# Designing a minibinder against a probable 2-phosphosulfolactate phosphatase

The target is a bacterial protein annotated as a probable 2-phosphosulfolactate phosphatase. The site lies mainly near its C-terminus, where a helix bearing K229, R232 and D233 runs into a loop containing L236, I237, D238, L239 and L240.

Target sequence: MYIDVIFSPYELASRGNISEKSVIVVDVLRATSTIAYALWGYRVNGMEEIQGCSKIIPVETIEEAKKIAEKFPGEEILLAGERHCIKPEDFDLGNSPSEYTQDKVQGKTIIFTTTNGTMALKLSQSAKFITTGAFVNTTACVDRVFQEKNDVLILCAGRSNKTTKEDTACAGLIAKQLIKRCEENNQEYELSDAADIAIKFFDHYKSNIQELFRTSEAGKNLIEVNLDKDLRDCSLIDLLSITTEFKNGYITGKIL

The starting binder is a helical protein of 94 residues: MTLEEKLQALLQALADGGSAKELKAEIYAVKKEAAKEYGNDEFNEEVDYNIGIVQDAIDEDDDSDENQRAHLRELILIIYATMRRIEKAIRERQ

The two are predicted to dock like this:
């Protein structure tokens, strides 16, 4: 298994053909964390293993989101996402995990648009298998990707095509867990230099992900608009035993 | 009573307005019981990490009863999620 990391979408073109690879899209503050919570259904009561939303349609623009919404009965869909950390006007939900309570999202189709994460998903569409990863579902994500037996590309969505330290750290954790699976199964692996760098960076922060978030550009922006709780919700490791798959224009989930 | 049944009863007790202080102690007792049953250092490390995050939030947030109950819900979910992941890993090895 060849394990590679792209620190931002800018580097994707340098990797050539991805059609035989599994791609893991990472945007931990907040898009891929929120996707996991939306499919799980943010719990306020009970621990029943009932899925949250039915599927998520990632789109790049607010205009595209509204156009797609016209194709659904109004009670079956939710418009969700963010621009500049904040819910767009006329949207039902923002990009904070705690908004995606099971009672609000259960059985719904969510049309989802964010600044960086939805673009990263679209850019990966030619890959053999596409999933999303976050701290909250790392083990589930890794186990699902390991089952595909493909070479792995961990795609950090970044921030305006720039490297982010929060995505880099999550990519490092994912890569580290893939190595563990390879070793447990006597499977050979190789790391790109970028994957090795990401692992070393995660190891530096592994005991203090909240400090990593609070000092990041994205984390500072969230704090400025009083969304500090999102940093806590996104920093929990393996809270959600859920896998995701992006296929045919939809993200679906499977609770384990 | 199974560990899962104990965790569900604690969630219900939170919903019914039970004492946050008493329920916190019971949740930690269930965590210790789960650690003994699974005998797994990975379980303890993951639960202790996420507990630390929730505990820091309790220390930083206002003293509202609703916030305290929200954090206790998060603790229960962490214990449950870790327990379920380990149960699945054990089944797959068999």
């Amino acid at each position: 298994m060849y394990i590679d990391v792209i620190f931002s979408p800018y580097e994707l073109a340098s990797r050539g053909n991805i059609s035989e690879k599994s791609v893991i899209v990472v945007d931990v503050l907040r898009a891929t964390s929120t996707i996991a919570y939306a499919l799980w259904g943010y719990r306020v009561n009970g621990m029943e293993e009932i899925q949250g939303c039915s599927k998520i349609i990632p789109v790049e623009t607010i205009e595209e989101a509204k156009k797609i919404a016209e194709k659904f009965p109004g009670e079956e869909i939710l418009l969700a996402g963010e621009r500049h950390c904040i819910k767009p006007e006329d949207f039902d939900l923002g990009n904070s995990p705690s908004e995606y309570t099971q009672d609000k999202v259960q059985g719904k189709t969510i049309i989802f648009t964010t600044t960086n994460g939805t673009m990263a998903l679209k850019l990966s569409q030619s890959a053999k298998f596409i999933t999303t990863g976050a701290f909250v579902n790392t083990t589930a994500c890794v186990d699902r990707v390991f089952q595909e037996k493909n070479d792995v590309l961990i795609l950090c969505a970044g921030r305006s095509n720039k490297t982010t330290k929060e995505d880099t750290a999550c990519a490092g954790l994912i890569a580290k867990q893939l190595i563990k699976r390879c070793e447990e199964n006597n499977q050979e692996y190789e790391l790109s230099d970028a994957a090795d760098i990401a692992i070393k960076f995660f190891d530096h922060y592994k005991s203090n992900i909240q400090e990593l978030f609070r000092t990041s550009e994205a984390g500072k922006n969230l704090i400025e608009v009083n969304l500090d709780k999102d940093l806590r919700d996104c920093s929990l490791i393996d809270l959600l035993s859920i896998t995701t798959e992006f296929k045919n224009g939809y993200i679906t989930g499977k609770i384990l | 009573m199974t560990l899962e049944e104990k965790l569900q009863a604690l969630l219900q007790a939170l919903a019914d307005g039970g004492s946050a202080k008493e329920l916190k102690a019971e949740i930690y007792a269930v965590k210790k019981e789960a650690a003994k049953e699974y005998g797994n250092d990975e379980f303890n490390e993951e639960v202790d990490y996420n507990i630390g995050i929730v505990q820091d939030a309790i220390d930083e947030d206002d003293d509202s009863d609703e916030n305290q109950r929200a954090h206790l819900r998060e603790l229960i979910l962490i214990i449950y999620a870790t327990m379920r992941r380990i149960e699945k890993a054990i089944r797959e090895r068999q």

All structures and outcomes here are model predictions, untested by experiment. Each mutant is built on the best design so far and compared with it, and substitutions are always in the binder.

Mutant 1. Binder Y49, on helix 3, rests against target S207 and I237. Y80, on helix 4, touches target M47 and hydrogen-bonds to target E49. Is complex formation favoured or disfavoured by Y49I+Y80F? Prediction: strongly disfavoured. No reliable binding arrangement emerges, and the starting design stays. Both substitutions remove a hydroxyl and one also removes a ring, but their effects cannot be separated.

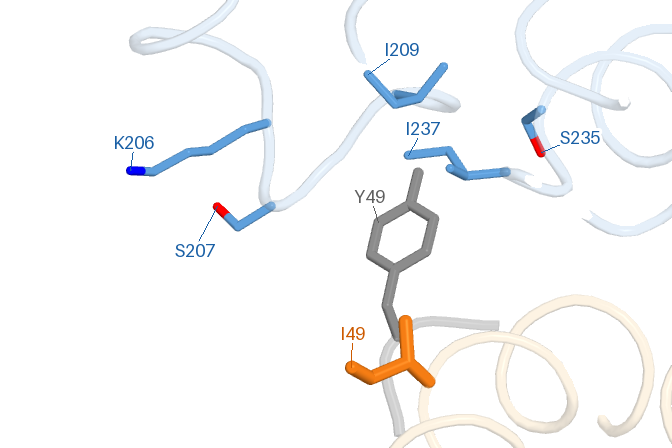
Y49I near target S207, I209 and I237, with the old side chain in gray, the new one in orange and target residues in blue. Throughout, dashed lines are the polar contacts of just the one model drawn; a bond that most other predictions lack is treated as absent in the text.

Mutant 2. Binder E74, on helix 4, forms salt bridges with target K229 and R232 but sits close to the like-charged D233. Would E74R compromise the binder's hold? Prediction: unlikely; the hold should tighten. R74 pairs with D233, and the binder shifts so that its E60 pairs with target R232 and its Y49 hydrogen-bonds to the backbone of target S235. The charge reversal probably turns a repulsion into an attraction while another acid takes over at R232. E74R is kept.

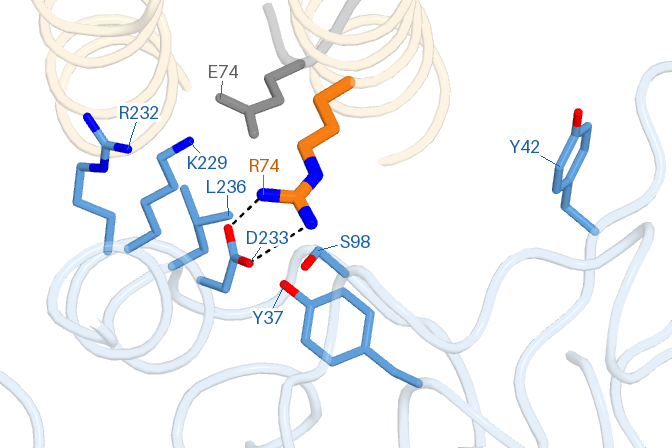
E74R beside target K229, R232, D233 and L236.

Mutant 3. Binder I53, on helix 3, lies against target R232, S235 and L236. Y80 now touches target V44, and N44 has no lasting contact. What outcome would you anticipate from N44S+I53V+Y80N? Prediction: an improvement in binding. V53 still meets R232 and L236, N80 touches target M47, and S44 stays free. The binder shifts again, its E42 pairing with target K180. Smaller side chains may let it settle more comfortably, though no single one can take the credit. All three carry forward.

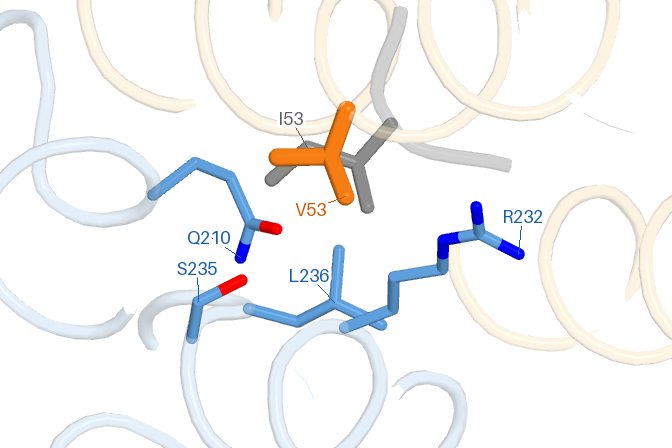
I53V among target Q210, R232, S235 and L236.

Mutant 4. Binder N50, on helix 3, touches target L236 and hydrogen-bonds to the I237 backbone. On helix 4, A81 meets target L239 and R85 pairs with target D238. Is N50Y+A81W+R85N bad news for binding? Prediction: no, it is roughly neutral. In a different pose, Y50 hydrogen-bonds to D233, W81 contacts L236 and L239 and bonds to the I237 backbone, and N85 loses the salt bridge. Gains and losses seem to cancel, and the mutant is not kept.

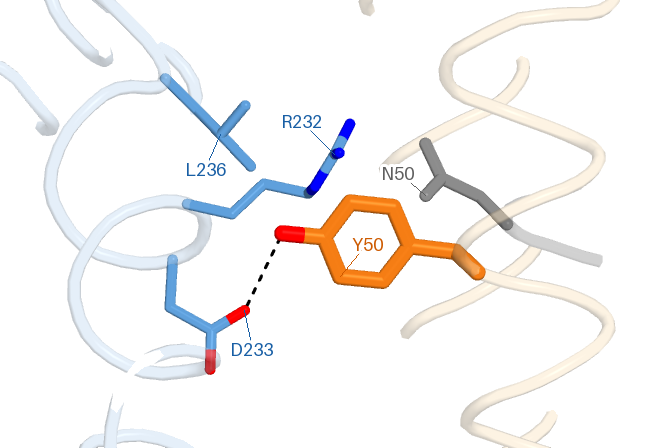
N50Y with target R232, D233 and L236, the old binder overlaid on the new pose.

Mutant 5. Binder V53 sits against target R232 and L236, while R84, on helix 4, only grazes target W40 and L256. How does V53Y+R84F affect recognition of the target? Prediction: recognition suffers badly. The model finds no convincing placement, and the pair is dropped. Tyrosine may be too large for position 53, but the loss of arginine at 84 could matter as well.

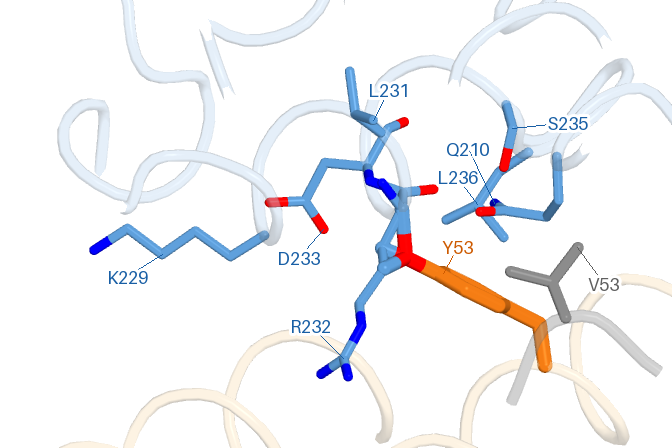
V53Y near target Q210, R232, S235 and L236.

Mutant 6. Binder V53 and R84 have those same neighbours, and A81 touches target L239. What is V53D+A81Y+R84F likely to do to binding? Prediction: diminish it sharply. Again there is no dependable complex, and nothing is kept. Aspartate puts a charge beside the hydrophobic L236, which is plausibly costly. However, R84F appears in both this mutant and the last, so it could explain both results.

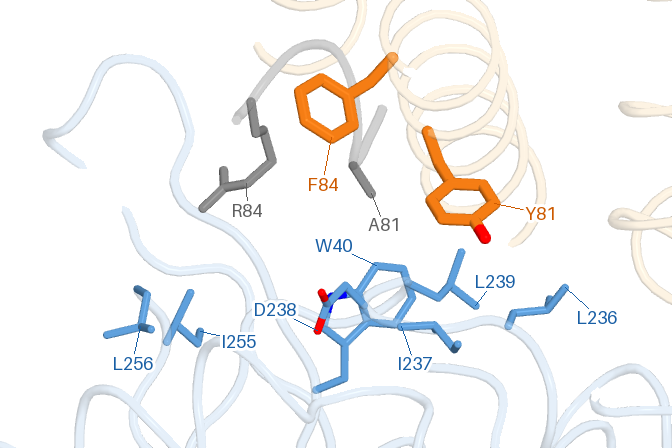
A81Y and R84F near target W40, L236, I237, D238 and L239.

Mutant 7. Binder N50 touches target L236 and hydrogen-bonds to the I237 backbone. Does N50L favour or disfavour the complex? Prediction: it disfavours it. The binder adopts another pose, with L50 only brushing target L239. Leucine is close to asparagine in size, but its side chain cannot hydrogen-bond, which suggests that a polar anchor matters here despite the greasy surroundings. N50 stays.

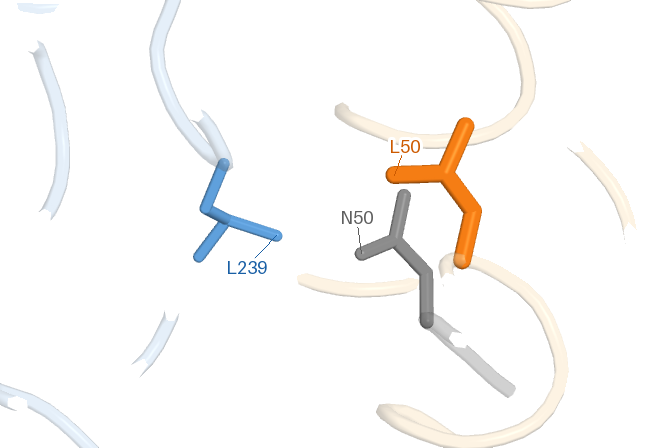
N50L near target L239, the old binder overlaid on the new pose.

Mutant 8. Binder A57, on helix 3, touches target R232, while L77 on helix 4 meets target L239 and R85 pairs with target D238. Would A57L+L77Y+R85L compromise the hold? Prediction: yes, severely. No trustworthy pose is found, and the mutant is set aside. Two contact residues grow and a salt-bridging charge disappears, so crowding and lost attraction are both candidates.

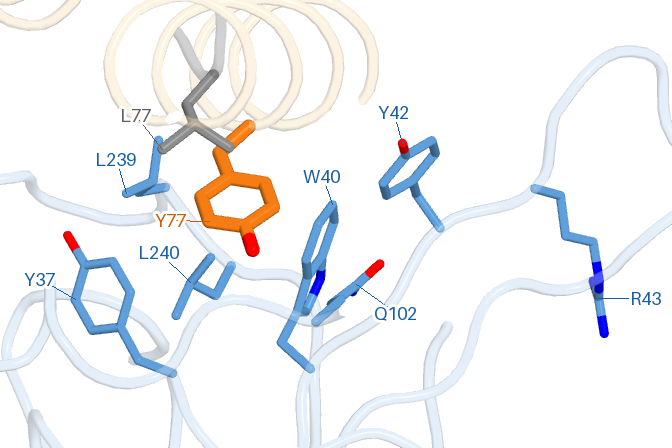
L77Y near target Y37, W40, L239 and L240.

Mutant 9. Binder E46, on helix 3, lies against target I237 and near the like-charged D238. R69 and E87 make no lasting contact. If you tried E46W+R69A+E87R, what would you expect? Prediction: better binding. W46 spreads over target I237, D238 and L239 and hydrogen-bonds to the I237 backbone, while A69 and R87 stay off the target. Swapping a repelled acid for a broad ring is the likeliest explanation, although it is not tested alone. All three are kept.

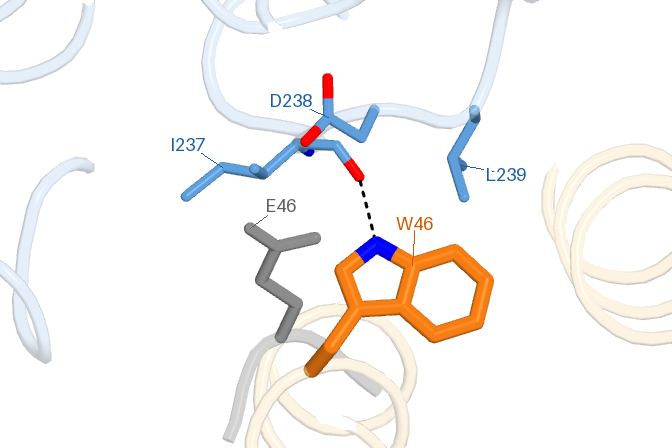
E46W against target I237, D238 and L239.

Mutant 10. Binder W46 covers target I237 to L239, E60 pairs with target R214 and R232, and R73 skims target S98. Does W46F+E60F+R73G spell trouble for binding? Prediction: yes, a great deal. The model cannot place the binder with confidence, so the changes are discarded. Phenylalanine lacks both tryptophan's hydrogen-bond donor and glutamate's charge, and glycine can weaken a helix. Any of these might contribute.

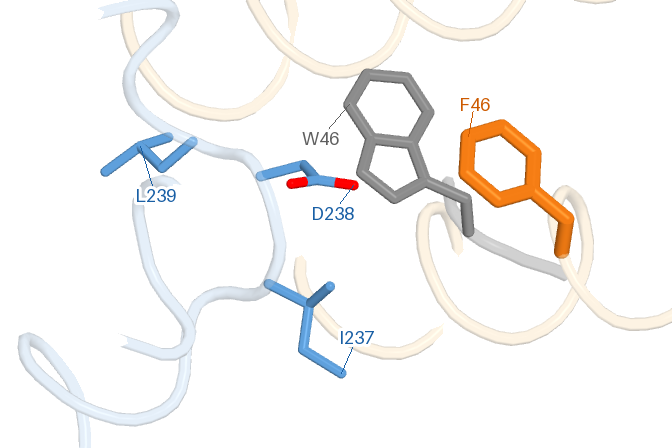
W46F beside target I237, D238 and L239.

Mutant 11. Neither binder A15, on helix 1, nor A89, on helix 4, is in regular contact with the target. What does A15E+A89R do to recognition? Prediction: recognition improves. The new residues do not engage the target either, and a few contacts with target S207 and Q210 fade, so the interface offers no explanation. Both substitutions carry forward.

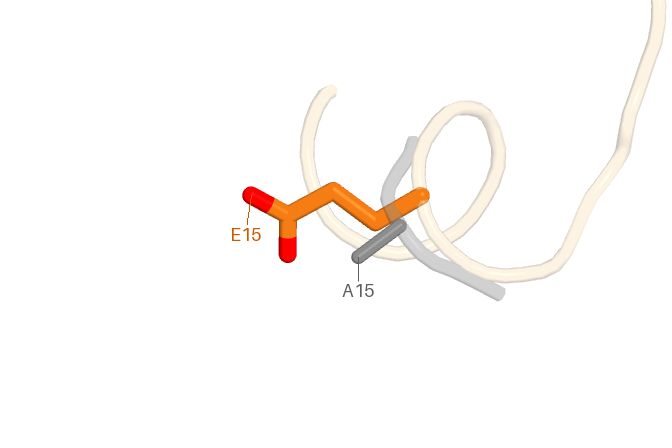
A15E, with no target residue close enough to draw.

Mutant 12. Binder E60 pairs with target R232, while I51 and H71 have no regular partner on the target. What is the likely effect of I51M+E60D+H71N on binding? Prediction: next to none. D60 keeps the salt bridge, M51 and N71 remain uninvolved, and the contacts with target S207 and Q210 return. Either acid appears to serve at position 60. The best design so far is unchanged.

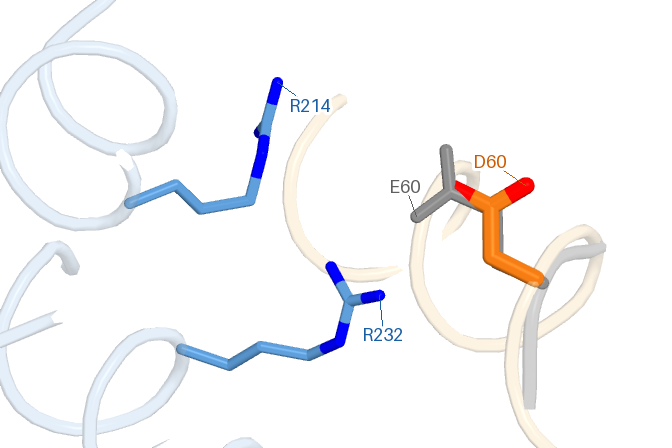
E60D near target R214 and R232.

Mutant 13. Binder L77 nestles against target L239 and L240, whereas Q8 and E22 have no stable contact. Is complex formation favoured by Q8E+E22V+L77F? Prediction: no, it is heavily disfavoured. F77 reaches target Y37, W40 and L240, but the binder shifts, and positions 46, 50 and 77 all lose target L239. A ring at 77 may push the binder off its seat, consistent with mutant 8, though neither mutant isolates it. Nothing is kept.

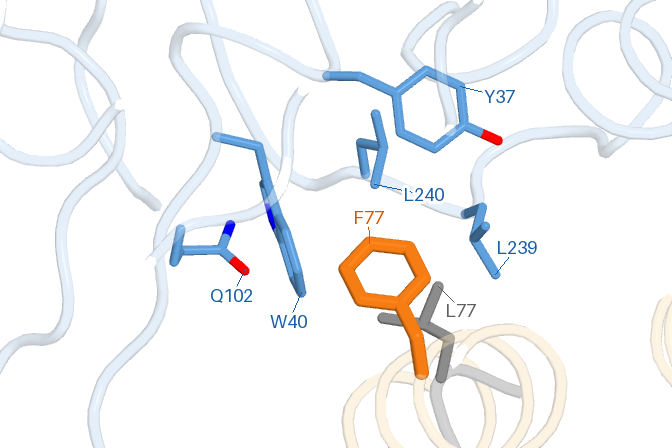
L77F with target Y37, W40, L239 and L240, the old binder overlaid on the new pose.

Mutant 14. Binder L11, on helix 1, touched target G46 and M47 at the start but no longer does so consistently. Would L11A loosen the hold? Prediction: yes, it would. A11 makes no contact either, yet binder W46 loses target L239 and its bond to the I237 backbone, and binder E66 loses its salt bridge with target K229. The leucine may support the binder's own fold, so it stays.

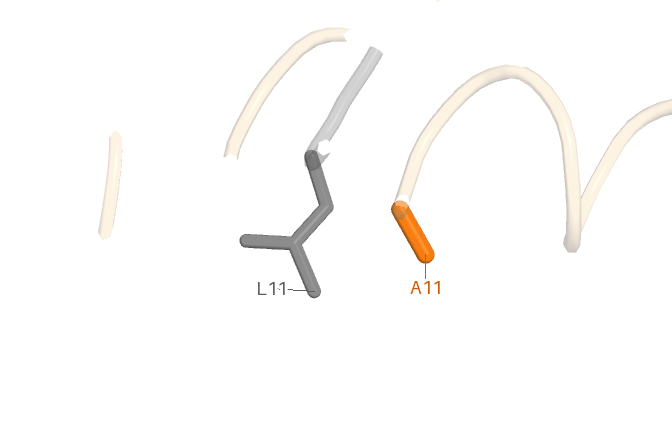
L11A, the old binder overlaid on the new pose, with no target residue near enough to draw.

Mutant 15. Binder N50 touches target L236 and L239 and bonds to the I237 backbone. R74 lies along target R232 and L236, pairs with D233 and bonds to the K229 backbone. What would you anticipate from N50H+R74M? Prediction: a steep decline in binding. In a different pose, H50 hardly reaches L239 and M74 rests on target W40 and L239. Losing both polar anchors probably leaves little to orient the binder, and the pair is dropped.

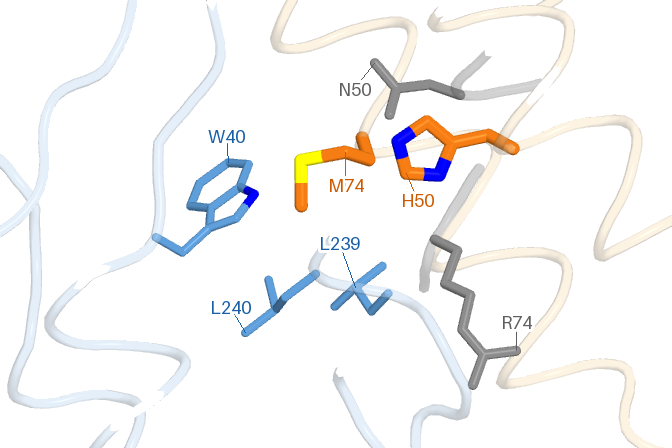
R74M and N50H near target W40, L239 and L240, the old binder overlaid on the new pose.

The best design overall is mutant 11, which carries A15E+N44S+E46W+I53V+R69A+E74R+Y80N+E87R+A89R. It is predicted to bind far better than the starting design, through a confidently modelled interface.

Final sequence: MTLEEKLQALLQALEDGGSAKELKAEIYAVKKEAAKEYGNDEFSEWVDYNIGVVQDAIDEDDDSDENQAAHLRRLILIINATMRRIRKRIRERQ

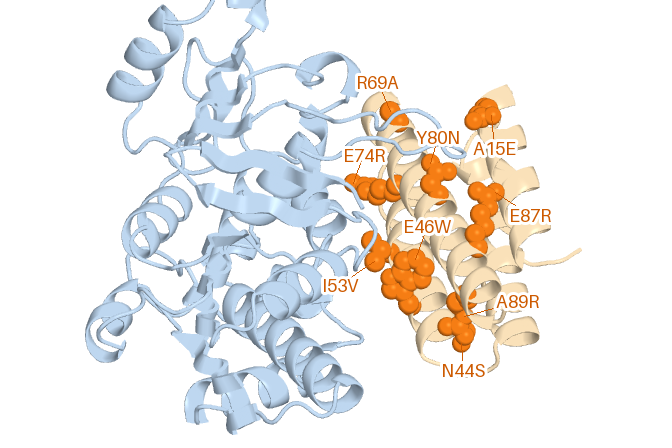
The final complex, with the target in pale blue, the binder in pale orange and side chains that differ from the start as orange spheres.

What does this target want? The predictions favour helices 3 and 4 covering its L236 to L240 loop with hydrophobic side chains while hydrogen-bonding to its backbone. Tryptophan at binder position 46 and asparagine at 50 both bond to target I237, Y49 to target S235, and R84 to target L239. Compact, nonpolar V53, A57, L77, I78 and A81 fill in around target R232, L236 and L239.

Around that patch, the predictions favour matched charges: arginine at binder 74 for target D233 and at 85 for D238, with acids at 60 and 61 for R232, at 66 for K229 and at 42 for K180.

The clearest things to avoid, each tested alone, are glutamate at 74, leucine at 50 and trimming L11 to alanine. Rings at 53, 77 or 84, aspartate at 53, and phenylalanine at 46 or 60 also look risky, though they appear only alongside other substitutions.